# Reading side-chain edits in a minibinder against a response regulator receiver protein

The starting design was a helical minibinder of 67 residues, and its target was a response regulator receiver protein from Bacteroidota. All structures and binding outcomes described here were computed, and none was measured in an experiment.

Target sequence: MSNTKSKEQLNVLLVGNNPIDLSRTEAGLGQIQNHQVTIETAFDLTSILNRLSKFRPNFILLDDNLGSTGLRLIVQALQEHRKTKDIPVTVLKNSNYIDTINVGVMNYVLKHAITGEVLYTAFMNSLKFKRTQQYLQQAYRKRRGQFMRMVRFQD

Starting design: DYHEAIRRAKGSDEGLREFIREVFKRNPGDTRQEVLWKIIRIANEHGVDYRRVADLFLDVLEERFRS

Predicted starting complex, target first:
């Protein structure tokens, strides 16, 4: 491919209600050089949905300063919404003490460790996890079909 | 902590199955997806192919289903 190939898009929906934390995260995202980074910010579910009318994110960052209840509600809504259910979500944490597993998000980044490299790694790990789940679903379906045939013949 | 375990385990399929069993054993409240995520993060750092991890993960799930 010639050098006219445009960079891949990294469209980040950044959700939080602390402007200092958002600014630090935006600075970290700006360090990413192998994608064209576009950032839209939101602070609650209503503003998220407003952004989704005109913005197509492929990565979602949720700040833990939204609180565990707020995070859980937003994660549930994102998992149910057509535009976001397949988009990887990462939580930005103040410390290791907030349990992101209980809010339904598998990946997190510590706020004090935010760099472009850390954020890009979180994005790439989320994509690998999605590819693994897709492969597992296909392989599981194949094995389950074989298992069901074995059970049927034993009856 | 899982880094030492996977370093010893990654040389064989049975070793990786034992590693996966150990992650399940140490995390009894985790869902299957939560266990998979922990394994994928560690496996990526040690150069283990995600398809190999997925196949061995299914081996362990089948064991747990039958038990």
């Amino acid at each position: 491919m010639s050098n006219t190939k445009s960079k891949e898009q990294l469209n980040v929906l950044l959700v939080g209600n602390n402007p200092i934390d958002l600014s630090r995260t935006e600075a970290g995202l700006g360090q990413i050089q192998n994608h064209q980074v576009t950032i839209e910010t939101a602070f609650d579910l209503t503003s998220i949905l407003n952004r989704l009318s005109k913005f197509r994110p492929n990565f979602i960052l949720l700040d833990d300063n939204l609180g565990s209840t707020g995070l859980r509600l937003i994660v549930q809504a994102l998992q149910e919404h057509r535009k976001t259910k397949d988009i990887p979500v990462t939580v930005l944490k103040n410390s290791n003490y907030i349990d992101t597993i209980n809010v339904g998000v598998m990946n997190y980044v510590l706020k004090h460790a935010i760099t472009g490299e850390v954020l890009y790694t979180a994005f790439m790990n989320s994509l690998k996890f999605k590819r693994t789940q897709q492969y597992l679903q296909q392989a599981y379906r194949k094995r389950r079909g074989q298992f069901m045939r074995m059970v049927r013949f034993q009856d | 902590d899982y880094h030492e375990a996977i370093r010893r385990a990654k040389g064989s399929d049975e070793g990786l199955r034992e590693f996966i069993r150990e992650v399940f054993k140490r995390n009894p409240g985790d869902t299957r997806q939560e266990v998979l995520w922990k394994i994928i993060r560690i496996a990526n750092e040690h150069g283990v192919d995600y398809r190999r991890v997925a196949d061995l993960f299914l081996d362990v799930l089948e064991e747990r289903f039958r038990s």

The binder met the target with its third and fourth helices. On helix 3, Leu36, Trp37 and Ile40 gathered around the target's Phe129, and Trp37 also hydrogen-bonded to the backbone of target Met106. Helix 4 followed a target helix: the binder's Arg51, Ala54 and Asp55 lay against target Tyr135, its Phe57 and Leu58 touched target Leu136, and its Asp59 and Glu62 formed salt bridges with target Arg143.

Each step edited the best design so far, called the template, and was judged against it. Edits always refer to the binder.

## Step 1: Gln33Asn

Gln33Asn likely favored complex formation, according to the prediction. On helix 3, glutamine had only grazed the target's Met106, Phe129 and Gln133. Asparagine, one methylene shorter, settled against Phe129 and hydrogen-bonded to Gln133, while binder Thr31 gained contact with target Asp155. The closer fit against the aromatic ring may have helped. This variant became the template.

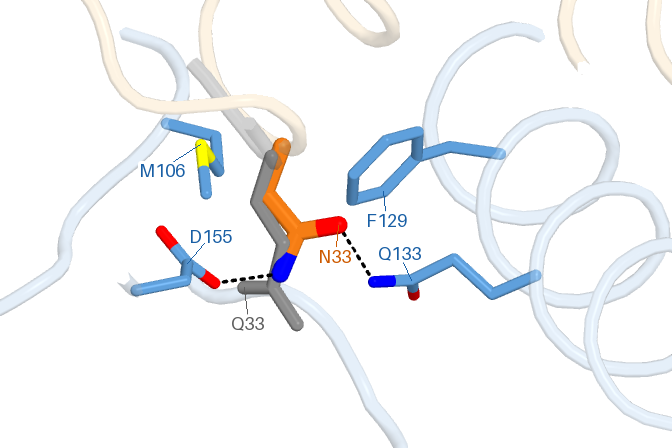
Gln33Asn, with the old side chain in gray, the new one in orange, and target Met106, Phe129, Gln133 and Asp155 in blue. These views use one predicted model apiece and draw its polar contacts as dashes; some don't hold up in repeat predictions, and the text doesn't count them.

## Step 2: Asn44Asp

Predicted affinity after Asn44Asp stood about level with that of the template. This helix 3 position exchanged a hydrogen bond to target Asn125 for a salt bridge with target Lys128, which it already touched. Binder Thr31 and Arg32 also lost their respective contacts with target Asp155 and Phe153. The gains and losses may have canceled, and the template was unchanged.

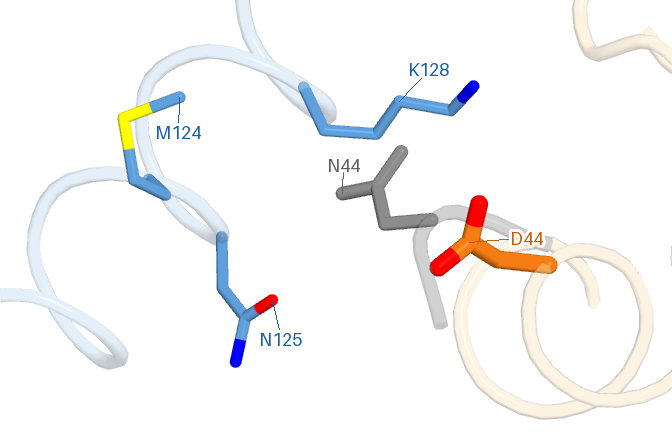
Asn44Asp beside target Met124, Asn125 and Lys128.

## Step 3: Ile40Val

With Ile40Val, the modelled association seemed to hold. Both side chains are hydrophobic and branch at the beta carbon, and the smaller valine still reached the target's Lys128, Phe129 and Thr132 from helix 3. Binder Thr31 let go of target Asp155 at no evident cost. The template stayed as it was.

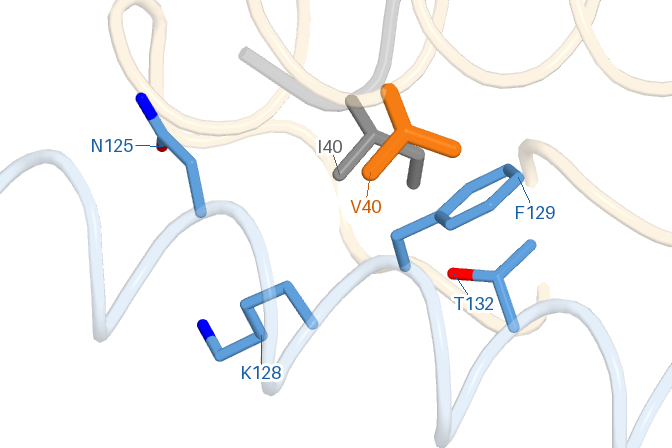
Ile40Val with target Asn125, Lys128, Phe129 and Thr132.

## Step 4: Asp55Tyr/Leu58Val

The computed outcome of Asp55Tyr/Leu58Val was a large loss of binding. On helix 4, Asp55 had hydrogen-bonded to target Tyr135, and Leu58 had nestled among target Leu136, Ala139, Tyr140 and Arg143. The variant could not be placed reliably on the target. A bulky tyrosine might have crowded the interface, or a short valine might have left a gap, but the paired edits could not be judged separately. Both were dropped.

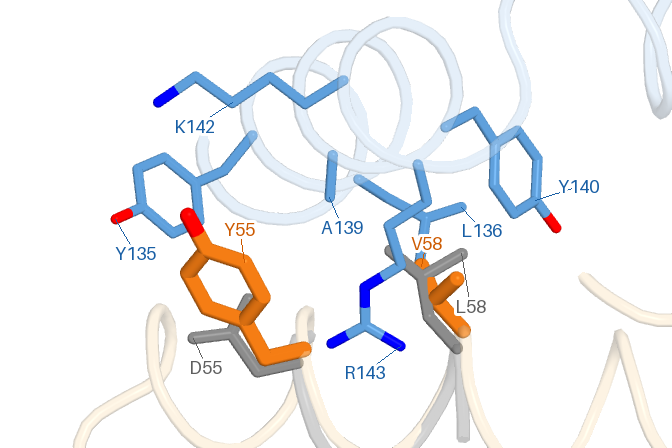
Asp55Tyr/Leu58Val with target Tyr135, Leu136, Ala139, Tyr140 and Arg143.

## Step 5: Glu34Gln/Asn44Asp

Glu34Gln/Asn44Asp was predicted to favor complex formation. On helix 3, Glu34 had lacked a lasting partner in the template, whereas Gln34 hydrogen-bonded to the backbone of target Val105. An amide can donate such a bond, which a charged carboxylate cannot. Asp44 again traded its bond to target Asn125 for a salt bridge with target Lys128, and binder Ile40 lost touch with that lysine.

Because Asn44Asp alone had been neutral, the gain appeared to need Gln34, either by itself or together with Asp44. Both edits entered the template.

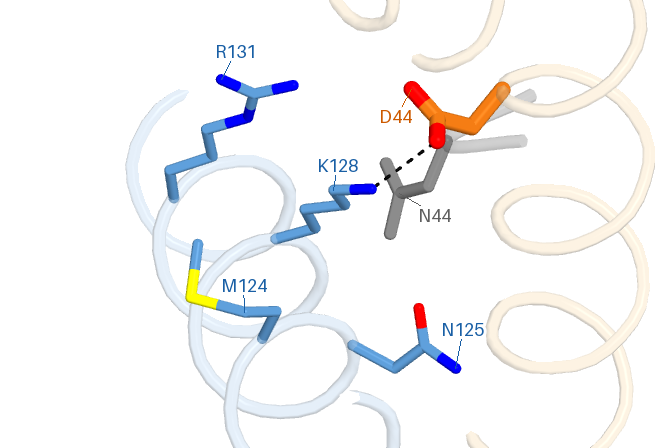
Asn44Asp with target Met124, Asn125, Lys128 and Arg131.

## Step 6: Thr31Lys

Expected affinity after Thr31Lys fell below that of the template. Thr31, in the loop before helix 3, had no persistent target contact at this stage. Lysine added a hydrogen bond to target Asn102, and binder Tyr50 reached target Tyr135, but binder Trp37 lost target Ser126. A bond made by a long, flexible side chain may have been worth less than the seating of the tryptophan. Threonine was retained.

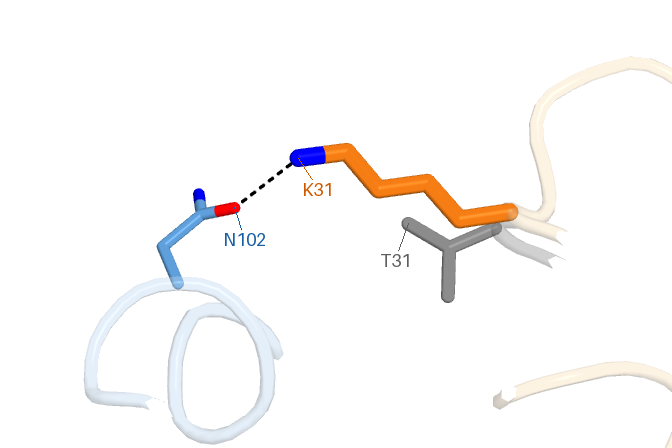
Thr31Lys near target Asn102, with the old binder laid onto the new pose.

## Step 7: Ala54Phe

With Ala54Phe, the predicted association deteriorated sharply. The alanine's methyl group had sat on helix 4 against the target's Tyr135 and Leu136, and no dependable arrangement of the complex emerged with phenylalanine. The helices probably approached too closely here to admit a ring, so the added hydrophobic surface became an obstacle. The template kept alanine.

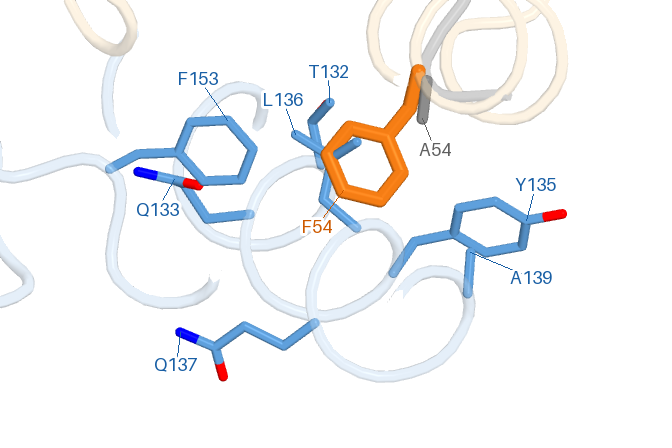
Ala54Phe laid onto the earlier design's pose, with target residues including Thr132, Tyr135, Leu136 and Ala139.

## Step 8: Asn33Lys

The outcome of Asn33Lys was no real change in computed binding. Lysine preserved this helix 3 position's contacts with target Met106 and Phe129, plausibly through its long hydrocarbon stem, but gave up the hydrogen bond to target Gln133. That suggested the bond was dispensable as long as the packing survived. Asparagine remained in the template.

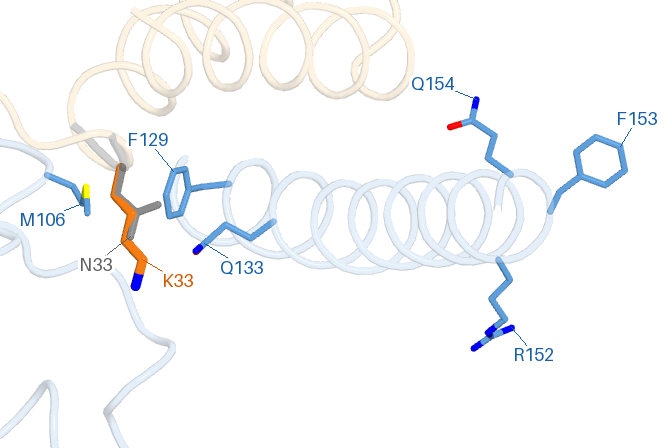
Asn33Lys with target residues including Met106, Phe129 and Gln133.

## Step 9: Arg51Trp

Arg51Trp was predicted to disfavor complex formation strongly. Arginine had rested against target Tyr135 from helix 4, while the tryptophan variant's position was too uncertain for its contacts to be read. Arginine offers a flexible stem and a charged tip, a combination that a rigid, neutral ring may have been unable to replace. The edit was discarded.

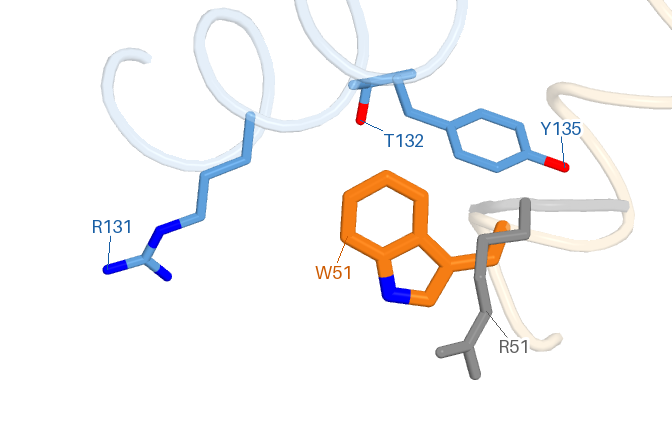
Arg51Trp with target Arg131, Thr132 and Tyr135.

## Step 10: Glu62Val

Modelled affinity after Glu62Val roughly matched that of the template. Late in helix 4, glutamate had formed a salt bridge with target Arg143, which valine merely brushed. Binder Asp59 also paired with that arginine, perhaps making Glu62 redundant. The edit was not carried forward.

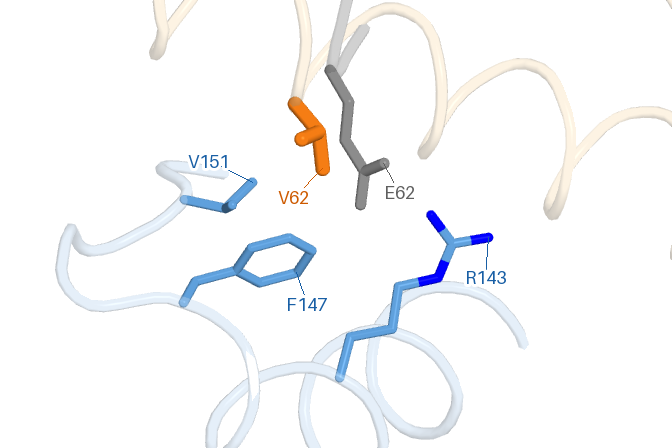
Glu62Val with target Arg143, Phe147 and Val151.

## Step 11: Ile40Val

With Ile40Val, now made on a template carrying Gln34 and Asp44, the predicted association seemed to improve. Isoleucine and valine each touched target Thr132, so the contacts did not explain the gain. The same edit had been neutral in step 3, suggesting that its value depended on the rest of helix 3. Val40 joined the template.

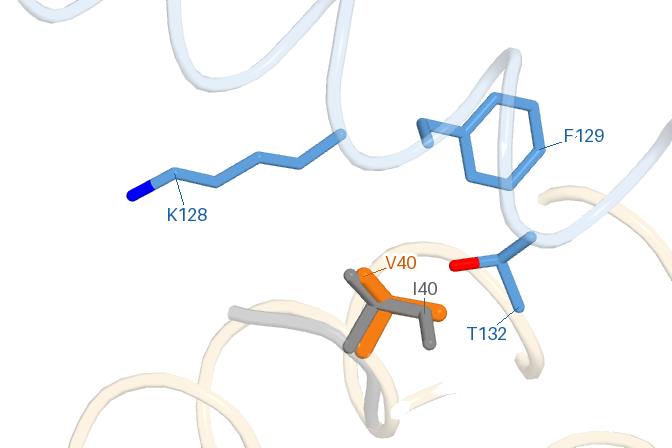
Ile40Val beside target Lys128, Phe129 and Thr132.

## Step 12: Tyr50Arg

Tyr50Arg resulted in a loss of predicted binding. Early in helix 4, tyrosine had spread across the target's Arg131, Thr132 and Tyr135, whereas arginine touched only target Lys128. The edit removed a broad aromatic surface and brought a positive charge to an already basic patch, and either could have been costly. Tyrosine stayed.

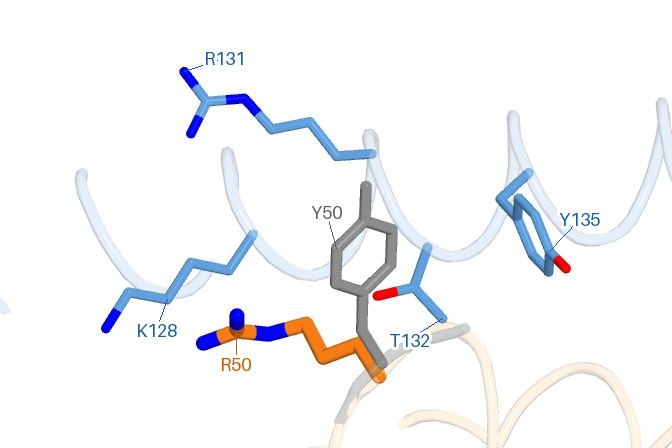
Tyr50Arg with target Lys128, Arg131, Thr132 and Tyr135.

## Step 13: Arg51Leu

Arg51Leu likely disfavored complex formation, and by a wide computed margin. Leucine kept the contact with target Tyr135 and added target Thr132. Binder Tyr50 also reached target Lys128, and binder Asp55 formed a salt bridge with target Arg143. On helix 3, however, Asn33 lost target Phe129, and Trp37 lost target Pro88 and Ser126.

The gains along helix 4 may thus have come at its neighbor's expense. Taken with Arg51Trp, this hinted that the position suited a flexible, charged residue better than a hydrophobic one. Arginine was retained.

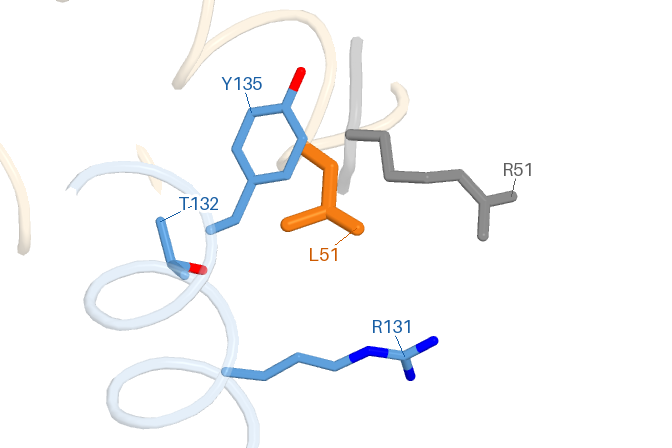
Arg51Leu beside target Arg131, Thr132 and Tyr135.

## Step 14: Leu36Ile

Predicted affinity after Leu36Ile stood far below that of the template. This helix 3 residue kept target Leu136 but exchanged target Phe129 for Thr132. Binder Trp37 lost target Pro88 and Ser126, although binder Leu58 gained a backbone hydrogen bond to target Arg143. Leucine and isoleucine differ only in where they branch, so shape probably mattered here beyond hydrophobicity alone. The template kept leucine.

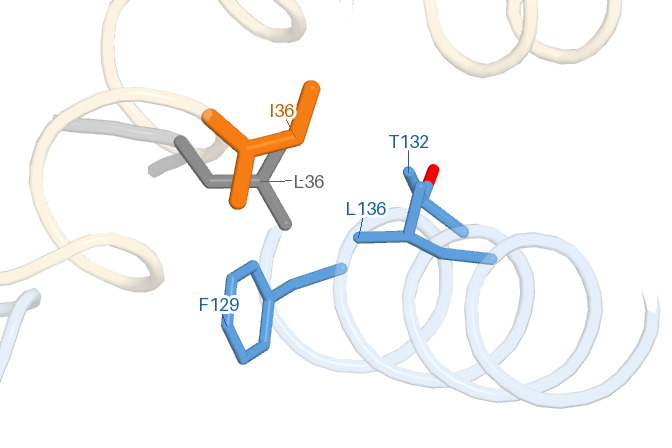
Leu36Ile with target Phe129, Thr132 and Leu136.

## Step 15: Asp30Phe

With Asp30Phe, the computed association appeared to hold steady. Aspartate, in the loop before helix 3, had made no consistent contact, and phenylalanine reached target Ile101. A hydrophobic contact between two loops may have been too exposed or mobile to add much. The template did not change.

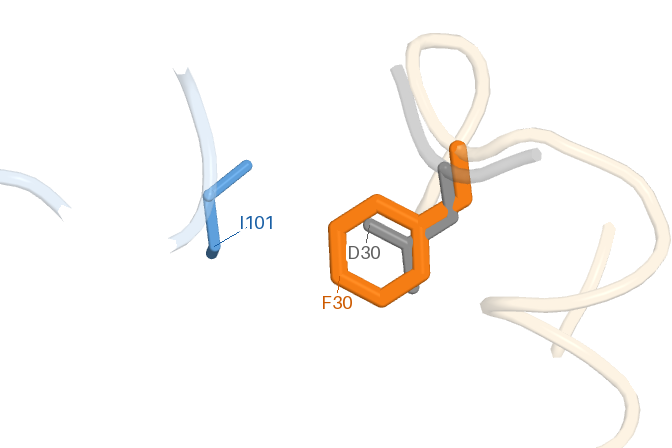
Asp30Phe near target Ile101.

## Step 16: Arg41Ile

The outcome of Arg41Ile was a gain in predicted binding. Both residues touched target Asn125 from helix 3, and the differences lay elsewhere: binder Thr31, Leu36 and Val40 gained contacts with target Asp155, Gln133 and Lys128, respectively. Replacing a long, charged side chain with a compact, neutral one may have let the helix sit more snugly. Ile41 was adopted into the template.

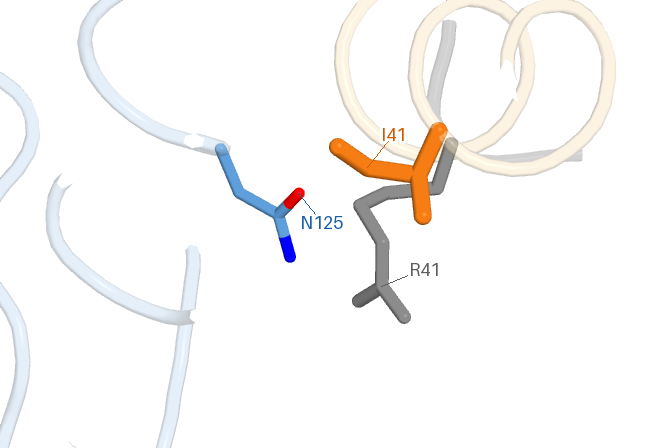
Arg41Ile beside target Asn125.

## Step 17: Ser67Gln

Ser67Gln likely left complex formation unaffected in the prediction. Neither side chain engaged the target in any sustained way from the binder's C terminus, which probably explained the indifference. Elsewhere, binder Gln34 gained a hydrogen bond to target Asn102, and binder Leu36 lost target Gln133. Serine was kept.

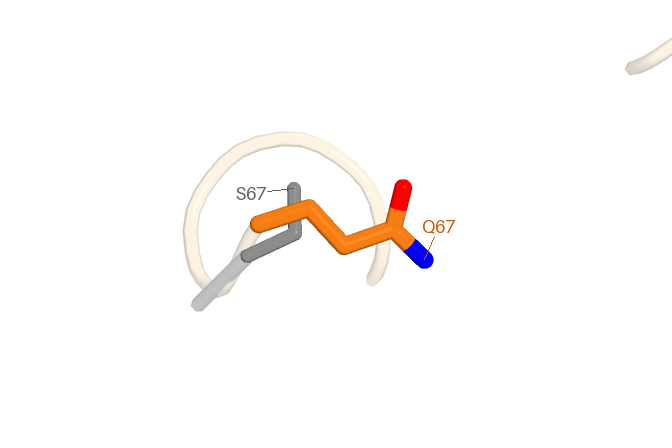
Ser67Gln, with no target residue near enough to be drawn.

## Step 18: Leu36Trp/Phe65Tyr

Expected affinity after Leu36Trp/Phe65Tyr dropped far below that of the template, and the binder shifted on the target. On helix 3, Trp36 touched target Thr132 and Leu136 and hydrogen-bonded to target Gln133, but neither it nor binder Asn33 reached target Phe129. Binder Trp37 lost target Asn107 and its bond to the Met106 backbone. On helix 4, Tyr65 failed to keep phenylalanine's contact with target Phe147.

Extra bulk at position 36 may have displaced helix 3, though a cost from Phe65Tyr could not be excluded. Neither edit was kept.

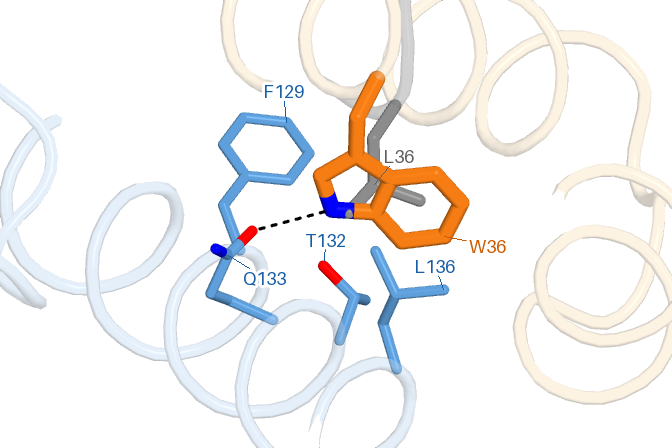
Leu36Trp with target Phe129, Thr132, Gln133 and Leu136.

## The best design and what the target wanted

The best design was the template from step 16, carrying Gln33Asn/Glu34Gln/Ile40Val/Arg41Ile/Asn44Asp. Its predicted binding was far better than that of the starting design, and its interface was modelled with confidence.

Final design: DYHEAIRRAKGSDEGLREFIREVFKRNPGDTRNQVLWKIVIIADEHGVDYRRVADLFLDVLEERFRS

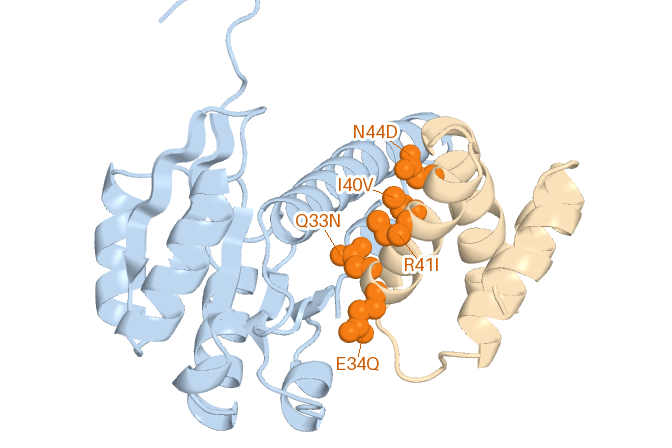
The whole final complex, with the target in pale blue, the binder in pale orange, and side chains that differ from the start as orange spheres.

On binder helix 3, the predictions favored Leu36 against target Phe129 and Leu136, with Trp37 bonded to the backbone of target Met106. Trp37 was never edited, but its contacts thinned in several poorer variants. Around this pair, the preferred design had a residue at 33 that reached target Phe129, an amide at 34 for the target backbone, and compact hydrophobic side chains at 40 and 41. Asp44 paired with target Lys128 and Arg131 in the final complex, although it had brought no gain alone.

On helix 4, the predictions favored aromatic Tyr50, flexible and charged Arg51, and small Ala54 around target Tyr135, with binder Asp55 and Leu58 best preserved as a pair. The edits tried at positions 30, 62 and 67 made little difference.

The predictions argued against reshaping Leu36, adding bulk at 54, placing hydrophobic residues at 51, or introducing lysine at 31 or arginine at 50. New contacts were no guarantee of better computed binding, especially when Trp37 lost part of its seat on the target.